The target is a nuclear transport factor 2 family protein from Luteococcus.

Target sequence: MTGLEQEGAGEQQELVELNRRIGEAESAADRDFFEALLCEQFVMQRPTGRLDDRAALLDGLATGAVRRTEQVKVQTFGERRAVVTCLVTKWQETEGGATGPGADAACFHNLRVFIRDGHAAPWRLLAWLNEPHPTR

Starting nanobody, numbered sequentially along its chain: QVKLQESGGGLVQPGESLTLSCAVSVRMSDVITAGWYRQAPGKQREMVASITINGITNYLDSVKGRFTVSRDNTKNTVKLQMNSLKPEDTAIYYCNALVELASGDDHYWGQGTQVTVSS

Predicted structure:
Amino acid sequence: MTGLEQEGAGEQQELVELNRRIGEAESAADRDFFEALLCEQFVMQRPTGRLDDRAALLDGLATGAVRRTEQVKVQTFGERRAVVTCLVTKWQETEGGATGPGADAACFHNLRVFIRDGHAAPWRLLAWLNEPHPTR
Amino acid sequence: QVKLQESGGGLVQPGESLTLSCAVSVRMSDVITAGWYRQAPGKQREMVASITINGITNYLDSVKGRFTVSRDNTKNTVKLQMNSLKPEDTAIYYCNALVELASGDDHYWGQGTQVTVSS
Repeated sequence: MTGLEQEGAGEQQELVELNRRIGEAESAADRDFFEALLCEQFVMQRPTGRLDDRAALLDGLATGAVRRTEQVKVQTFGERRAVVTCLVTKWQETEGGATGPGADAACFHNLRVFIRDGHAAPWRLLAWLNEPHPTR
Repeated sequence: QVKLQESGGGLVQPGESLTLSCAVSVRMSDVITAGWYRQAPGKQREMVASITINGITNYLDSVKGRFTVSRDNTKNTVKLQMNSLKPEDTAIYYCNALVELASGDDHYWGQGTQVTVSS
């Protein structure tokens, strides 16, 4: 094992964990998390094709949904760029229903573009594409 | 306020066909995913067919090859073509839509339409 392989695995795991935290932060409406994460030039394409900027994402944060992030895949391009894809299942907690996703859970395939100023700098989210994925 | 209204249910013989239609009160370009669910007496509601805004479909295994879901953006409708109907397809069929609003997305349901396939 070389140190480069160990360091690359650590970077991959850092981005995997960050992308799981995004779903949790959305569910918590954690504005501080997104203010730190989002680039000033941030753009998101919503499932309908609507383009939201940084302010629109921040203003749209709301509690009420539970999210599960799966199938996180990371591709880095040098030290300063990464693309991450994942599947997010979203559902509402019900007062009388079972815990976990029901038949009406919504699934989304996500593509997120991350940048940073250098190896030691924090990752920032530049772009986010969100597409519907068929529910089971 | 989003409204969904089903039509096209009825009583048919095994092997016959029905087309269900769901009128949607918002533009279909705001509908992320639409579909059909059914509930038979004493059973839990189950997804029958769904179609995303991108045209990706999903079907309950027992209806694959017999049922076809589609969106008609011009007529603001979601349709379910049901061929080769069987007695076990008897249920109340509900239209569902996941709609993107300025305040976030949410699911909306119709009141249901009865489909009865005589045994």

All structures and effects on binding described here are computed rather than measured, and may be mistaken.

## Ser29 and Asn54

What happens when the nanobody takes p.Ser29Arg in CDR1 and p.Asn54Thr in CDR2? Ser29 grazes the target's Thr48, and Asn54 brushes its Glu131 and Pro132.

The pair is predicted to impair binding. Arg29 still only grazes Thr48, Thr54 makes no lasting contact, and the binder's Met47 loses target Arg136. Either mutation could be responsible.

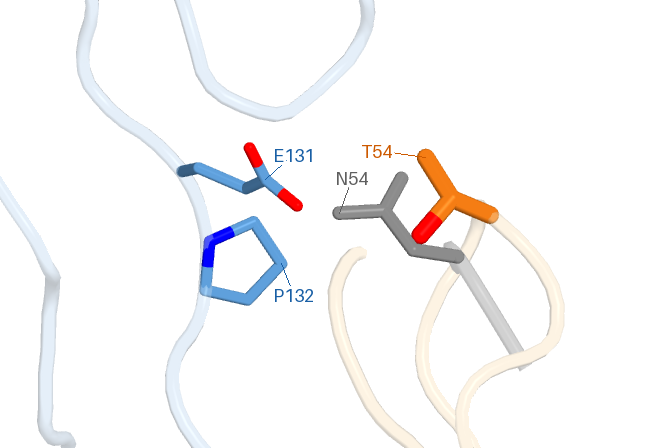
The p.Asn54Thr site near target Glu131 and Pro132, with the old side chain gray, the new one orange and target residues blue. Dashes in these pictures mark polar contacts in a single prediction; a bond that most other predictions lack is treated as absent in the text.

## Thr33

CDR1's Thr33 lightly touches the target's Pro132. Would the aromatic ring of p.Thr33Phe do more?

This candidate is predicted to bind worse. Phe33 only skims target Thr135, suggesting that the ring adds bulk without finding a surface to rest on.

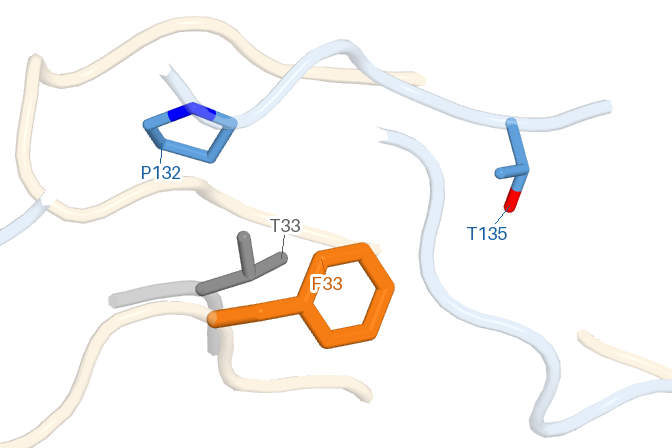
The p.Thr33Phe site with target Pro132 and Thr135.

## Ile53

In CDR2, Ile53 rests against the target's Thr48. Does shortening it by a carbon, with p.Ile53Val, matter?

Predicted binding is essentially unchanged, and the starting design remains the current lead. Val53 only brushes target Pro47 and Thr48, while the binder's Trp109 gains contact with target Asp104. Close packing at position 53 seems dispensable here.

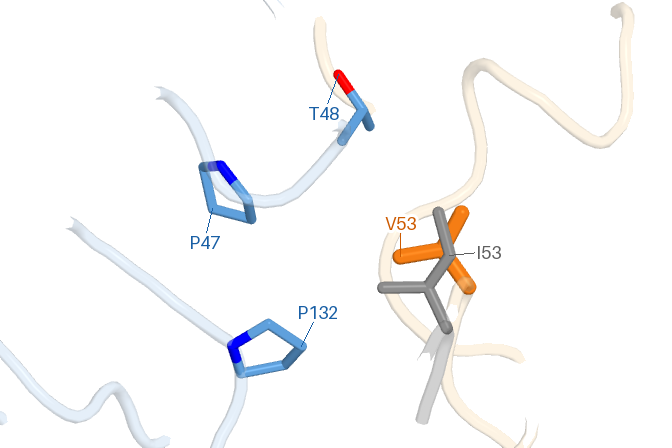
The p.Ile53Val site with target Pro47, Thr48 and Pro132.

## Ile32

CDR1's Ile32 lies against the target's Pro47 and Pro132. Can its isomer take over through p.Ile32Leu?

The swap is predicted to impair binding severely, and no reliable bound arrangement emerges. Leucine is similarly hydrophobic but branches farther from the backbone, so shape probably matters against these prolines.

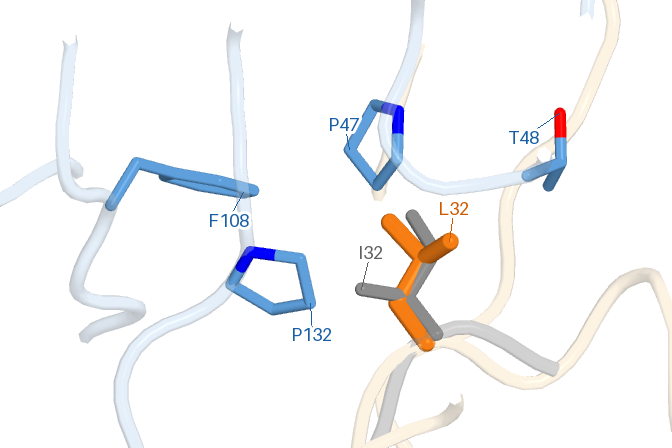
The p.Ile32Leu site with target Pro47, Thr48, Phe108 and Pro132.

## Asp105

CDR3's Asp105 forms a salt bridge with the target's Lys90. How does p.Asp105Phe, trading charge for a ring, fare?

It is predicted to bind far worse, and its placement on the target is uncertain. Phenylalanine cannot form the salt bridge, which probably leaves the lysine without an important partner.

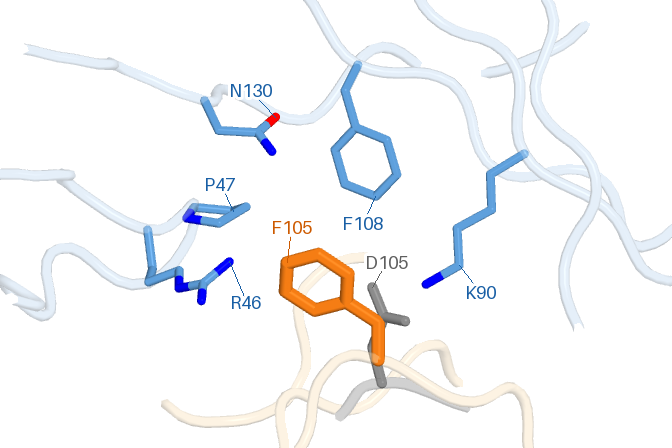
The p.Asp105Phe site with target Arg46, Pro47, Lys90, Phe108 and Asn130.

## Ser29, Ile32 and Ile53

What do p.Ser29Val, p.Ile32Pro and p.Ile53Ala do together? The binder's Ser29 grazes target Thr48, Ile53 leans on it, and Ile32 meets target Pro47 and Pro132.

Predicted binding falls sharply, with no dependable model of the complex. Trimming both isoleucines removes hydrophobic surface, and proline may distort CDR1, but the effects cannot be separated.

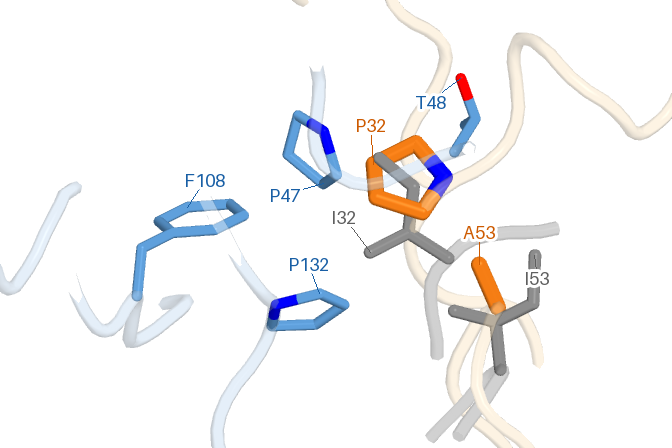
The p.Ile32Pro and p.Ile53Ala sites with target Pro47, Thr48, Phe108 and Pro132.

## Asn58 and His107

CDR2's Asn58 hydrogen-bonds to the backbone of target Thr135, while CDR3's His107 lies against target Asp104 and bonds to its backbone. What follows from p.Asn58Asp with p.His107Pro?

The combination is predicted to improve binding and becomes the current lead. Both hydrogen bonds go, as does the binder's Met47 contact with target Arg136. Instead, Asp58 meets target Pro134, Pro107 meets target Gln92, and the binder's Tyr37 and Trp109 settle against Asp104. Proline may stiffen CDR3 helpfully, though neither mutation is tested alone.

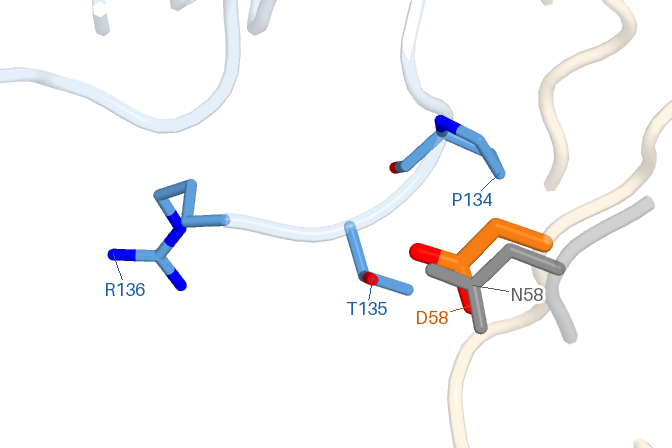
The p.Asn58Asp site with target Pro134, Thr135 and Arg136.

## Thr33 and Ile53

In the current lead, Thr33 brushes target Pro132, and Ile53 contacts both Thr48 and Pro132. Do the polar amides of p.Thr33Gln and p.Ile53Gln suit this surface?

This candidate is predicted to bind much worse. It has no trustworthy bound position, so contacts cannot show which glutamine is at fault.

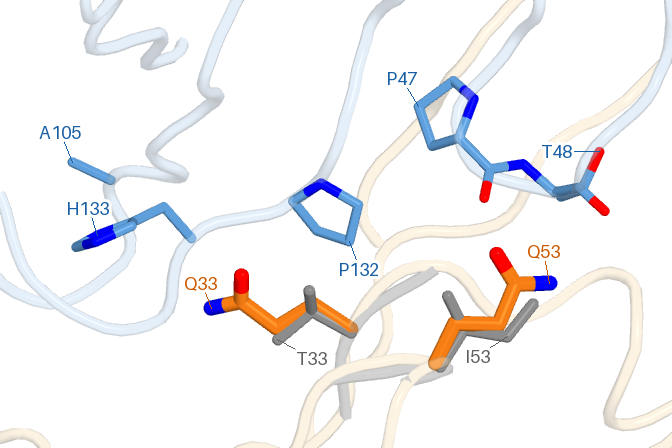
The p.Ile53Gln and p.Thr33Gln sites, laid onto the earlier design's pose, with target Pro47, Thr48, Ala105, Pro132 and His133.

## Ile53 by itself

What about p.Ile53Thr, which puts a small hydroxyl-bearing residue where the binder's isoleucine meets target Thr48 and Pro132?

A large loss of binding is predicted. Thr53 only grazes target Pro47 and Thr48, and the binder's Asp58 and Pro107 lose their partners, Pro134 and Gln92. The whole nanobody may sit differently, though the contacts do not explain why similarly sized valine was tolerated earlier.

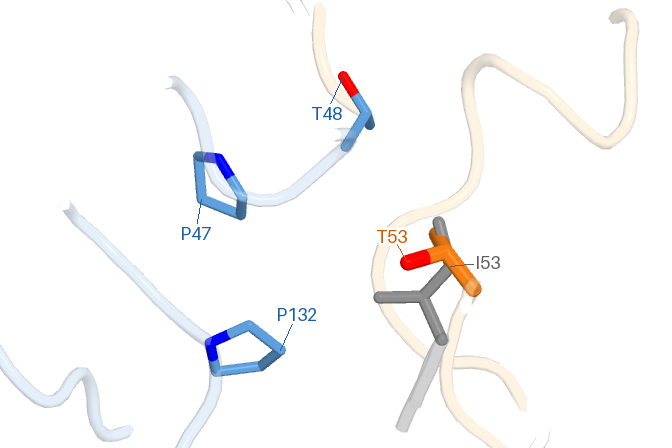
The p.Ile53Thr site with target Pro47, Thr48 and Pro132.

## Glu100

CDR3's Glu100 lies along the target's Arg46, Thr48 and Arg50, hydrogen-bonding to Thr48 and forming a salt bridge with Arg50. Is the same charge on a shorter arm, p.Glu100Asp, enough?

The shortening is predicted to impair binding. Asp100 keeps the hydrogen bond and salt bridge but no longer lies along the arginines. New bonds from the binder's Tyr59 and Asp61 to target Arg136 apparently do not compensate, so glutamate's length seems to count.

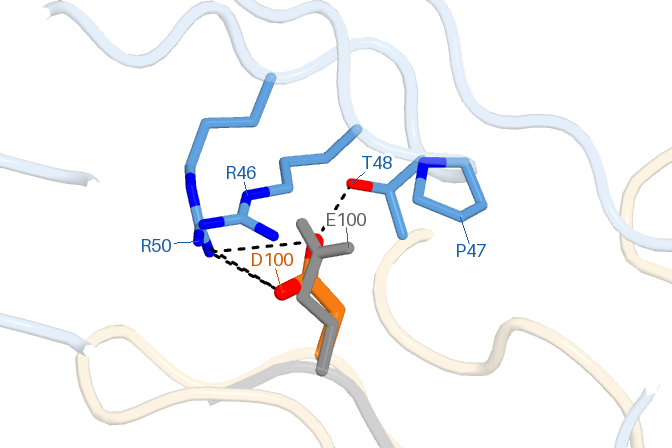
The p.Glu100Asp site with target Arg46, Pro47, Thr48 and Arg50.

## Thr33, Thr52 and Asp58

The binder's Thr33 brushes target Pro132, CDR2's Thr52 rests on it, and Asp58 rests on target Pro134. How do p.Thr33Arg, p.Thr52Phe and the reversion p.Asp58Asn work together?

This candidate is predicted to bind better and takes over as the current lead. Arg33 hydrogen-bonds to the backbone of target Asp104 and Ala105, Phe52 spans Pro132 and Pro134, and Asn58 only grazes Pro134 and Thr135. The binder's Glu100 adds a bond to the Thr48 backbone, while its Tyr37 loses one to target Ala103 and its Leu98 leaves target Phe108. Arginine suits backbone carbonyls and aromatic rings suit prolines, so both may contribute.

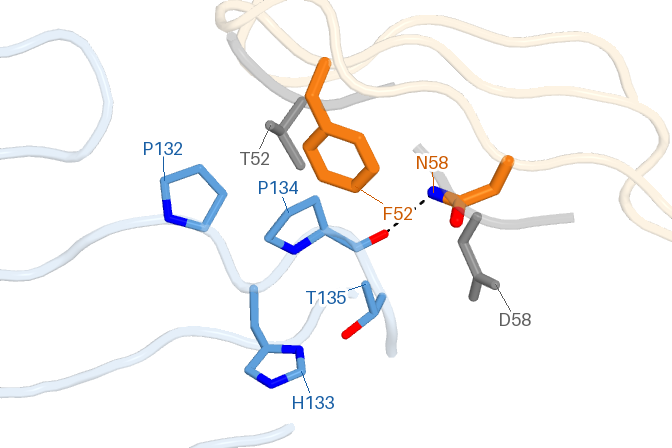
The p.Thr52Phe and p.Asp58Asn sites with target Pro132, His133, Pro134 and Thr135.

## Phe52 and Glu100

Can the binder accommodate p.Phe52Arg and p.Glu100Val? Phe52 covers target Pro132 and Pro134, and Glu100 engages target Arg46, Thr48 and Arg50.

Together they are predicted to impair binding greatly, leaving no convincing complex. Valine cannot form glutamate's salt bridge, and arginine brings charge to a nonpolar patch; either could account for the loss.

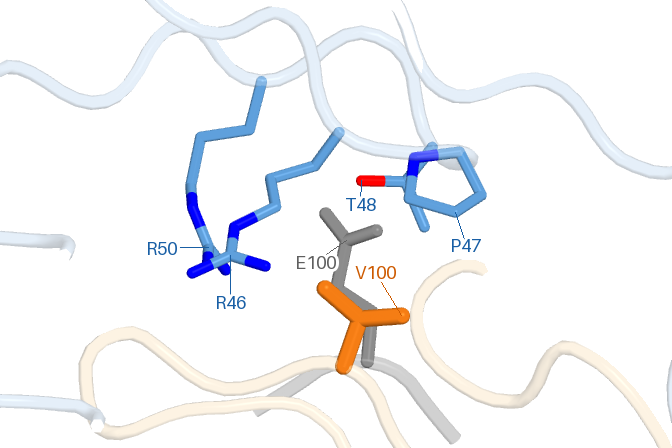
The p.Glu100Val site with target Arg46, Pro47, Thr48 and Arg50.

## Ile32, Arg33 and Leu101

The binder's Ile32 contacts target Pro47 and Pro132, Arg33 bonds to the backbone of target Asp104 and Ala105, and CDR3's Leu101 bonds through its own backbone to target Arg50. What comes of p.Ile32Asp, p.Arg33Tyr and p.Leu101Ile?

Far worse binding is predicted, and the nanobody cannot be placed reliably. A charge against the prolines and the loss of arginine's hydrogen bonds are both plausible causes.

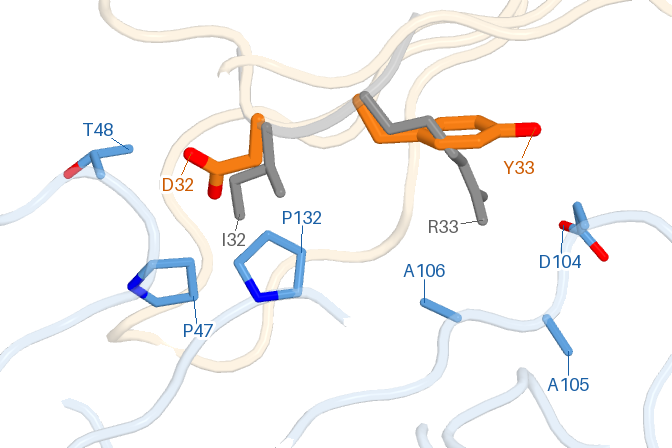
The p.Ile32Asp and p.Arg33Tyr sites, laid onto the earlier design's pose, with target Pro47, Thr48, Asp104, Ala105, Ala106 and Pro132.

## Asp105 again

The binder's Asp105 holds target Lys90 through a salt bridge and a backbone hydrogen bond. What does lengthening it with p.Asp105Glu change?

The mutation is predicted to improve binding, making this candidate the current lead. Glu105 keeps both links, adds a salt bridge to target Arg46, and lies against target Pro47 and Phe108. The extra carbon probably supplies the reach. Elsewhere, the binder's Arg33, Phe52 and Asn58 gain contacts with target Arg136, His133 and Thr135, respectively.

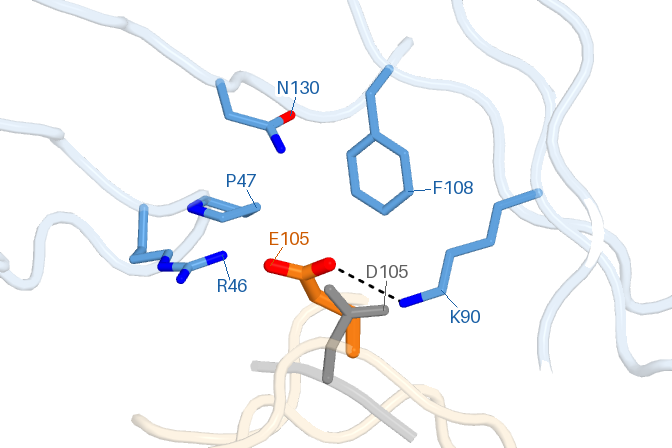
The p.Asp105Glu site with target Arg46, Pro47, Lys90, Phe108 and Asn130.

## Asn96

CDR3's Asn96 makes only glancing contact with the target's Asp104. Does p.Asn96Asp make a difference?

The candidate is predicted to bind worse. Asp96 has no steady target contact, and although the binder's Leu98 regains target Phe108, its Trp109 loses a hydrogen bond to Asp104 and its Asn58 leaves Thr135. Repulsion between the two aspartates may be responsible.

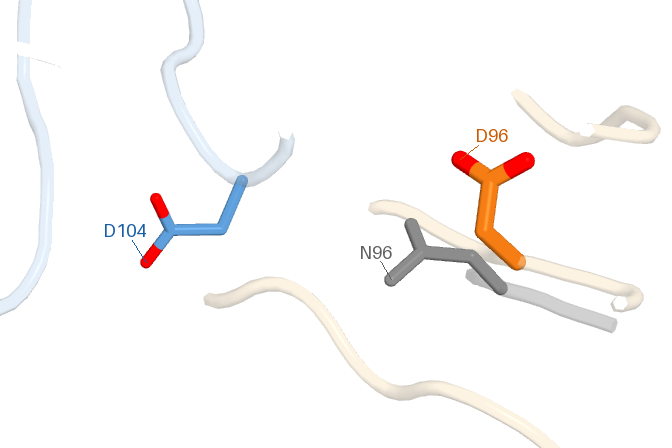
The p.Asn96Asp site with target Asp104.

## Asn96 and Ala102

What of a positive charge, p.Asn96Lys, alongside p.Ala102Val? In CDR3, Asn96 grazes target Asp104, and Ala102 grazes target Arg50 and Gly60.

The pair is predicted to impair binding markedly. Lys96 bonds to the backbone of target Ala103 without forming a salt bridge to Asp104, and Val102 remains peripheral. The binder's Leu98 regains target Phe108, but its Arg33 loses the Asp104 bond. Lysine may compete with that arginine, although valine's role is unresolved.

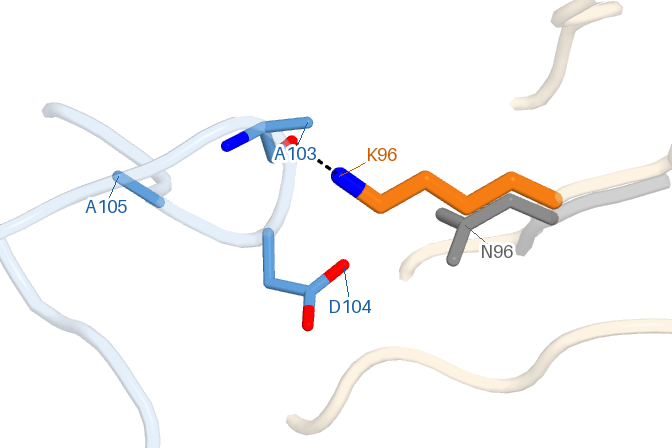
The p.Asn96Lys site with target Ala103, Asp104 and Ala105.

## Ile53 revisited

In the current lead, Ile53 rests against target Thr48. How does p.Ile53Gln behave on its own?

Binding is predicted to stay about the same, so isoleucine is kept. Gln53 also lies against Thr48, and the binder's Tyr37 regains its bond to the backbone of target Ala103. Polarity alone therefore seems not to explain the earlier losses involving this position, though the surrounding design has since changed.

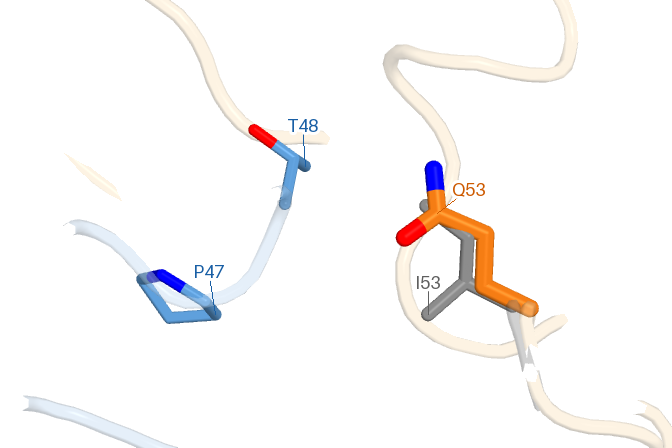
The p.Ile53Gln site with target Pro47 and Thr48.

## Asp30 and Arg33

CDR1's Asp30 brushes target Thr48, while Arg33 bonds to the backbone of target Asp104, Ala105 and Arg136. Can tyrosines serve instead, through p.Asp30Tyr and p.Arg33Tyr?

This candidate is predicted to bind far worse. Tyr30 still only brushes Thr48, and Tyr33 merely skims target Ala105 and Ala106. The binder's Leu98 regains target Phe108, but its Tyr37 and Asn58 lose contacts. Losing arginine's hydrogen bonds is a likely cause, though the mutation is not isolated.

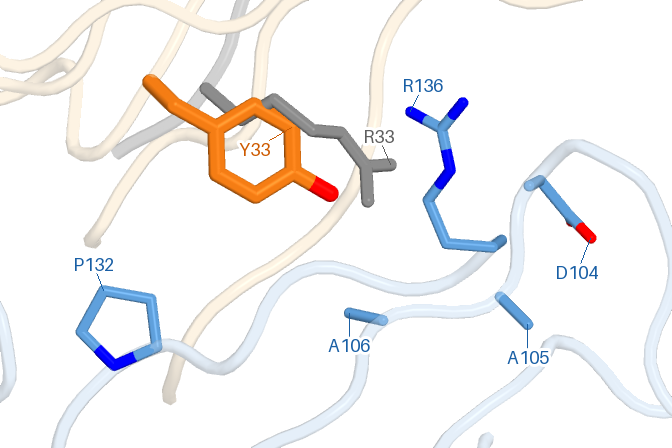
The p.Arg33Tyr site with target Asp104, Ala105, Ala106, Pro132 and Arg136.

## What this target wants

The best design carries p.Thr33Arg, p.Thr52Phe, p.Asp105Glu and p.His107Pro. It is predicted to bind far better than the start, with a confidently modelled interface.

Its sequence: QVKLQESGGGLVQPGESLTLSCAVSVRMSDVIRAGWYRQAPGKQREMVASIFINGITNYLDSVKGRFTVSRDNTKNTVKLQMNSLKPEDTAIYYCNALVELASGEDPYWGQGTQVTVSS

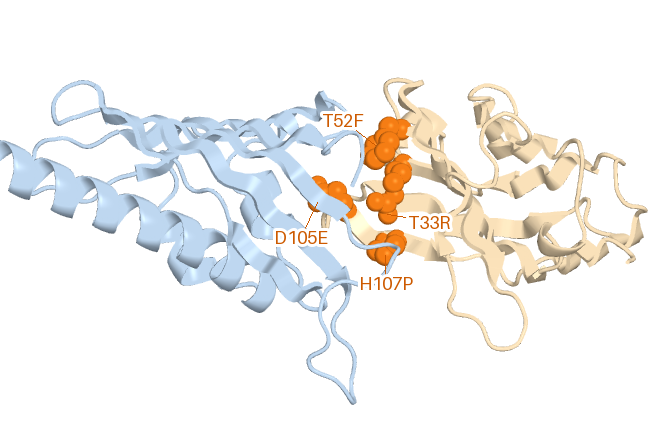
The whole final complex, with the target pale blue, the binder pale orange and side chains that differ from the start as orange spheres.

The predictions favor glutamates at binder positions 100 and 105, long enough to engage the target's basic Arg46, Arg50 and Lys90 while lying against neighboring surface. They also favor nonpolar cover for the target's prolines: Ile32 against Pro47 and Pro132, and Phe52 across Pro132 and Pro134. The binder's Arg33 supplies hydrogen bonds to exposed loop backbone, while its Pro107 and Trp109 meet target Asp104. Support for Arg33, Phe52 and Pro107 comes only from combined mutations.

The predictions argue against reshaping the binder's Ile32, shortening Glu100, replacing the acid at 105 with a ring, placing an aromatic residue at 33 or threonine at 53, and putting a negative charge at 96, beside the target's Asp104.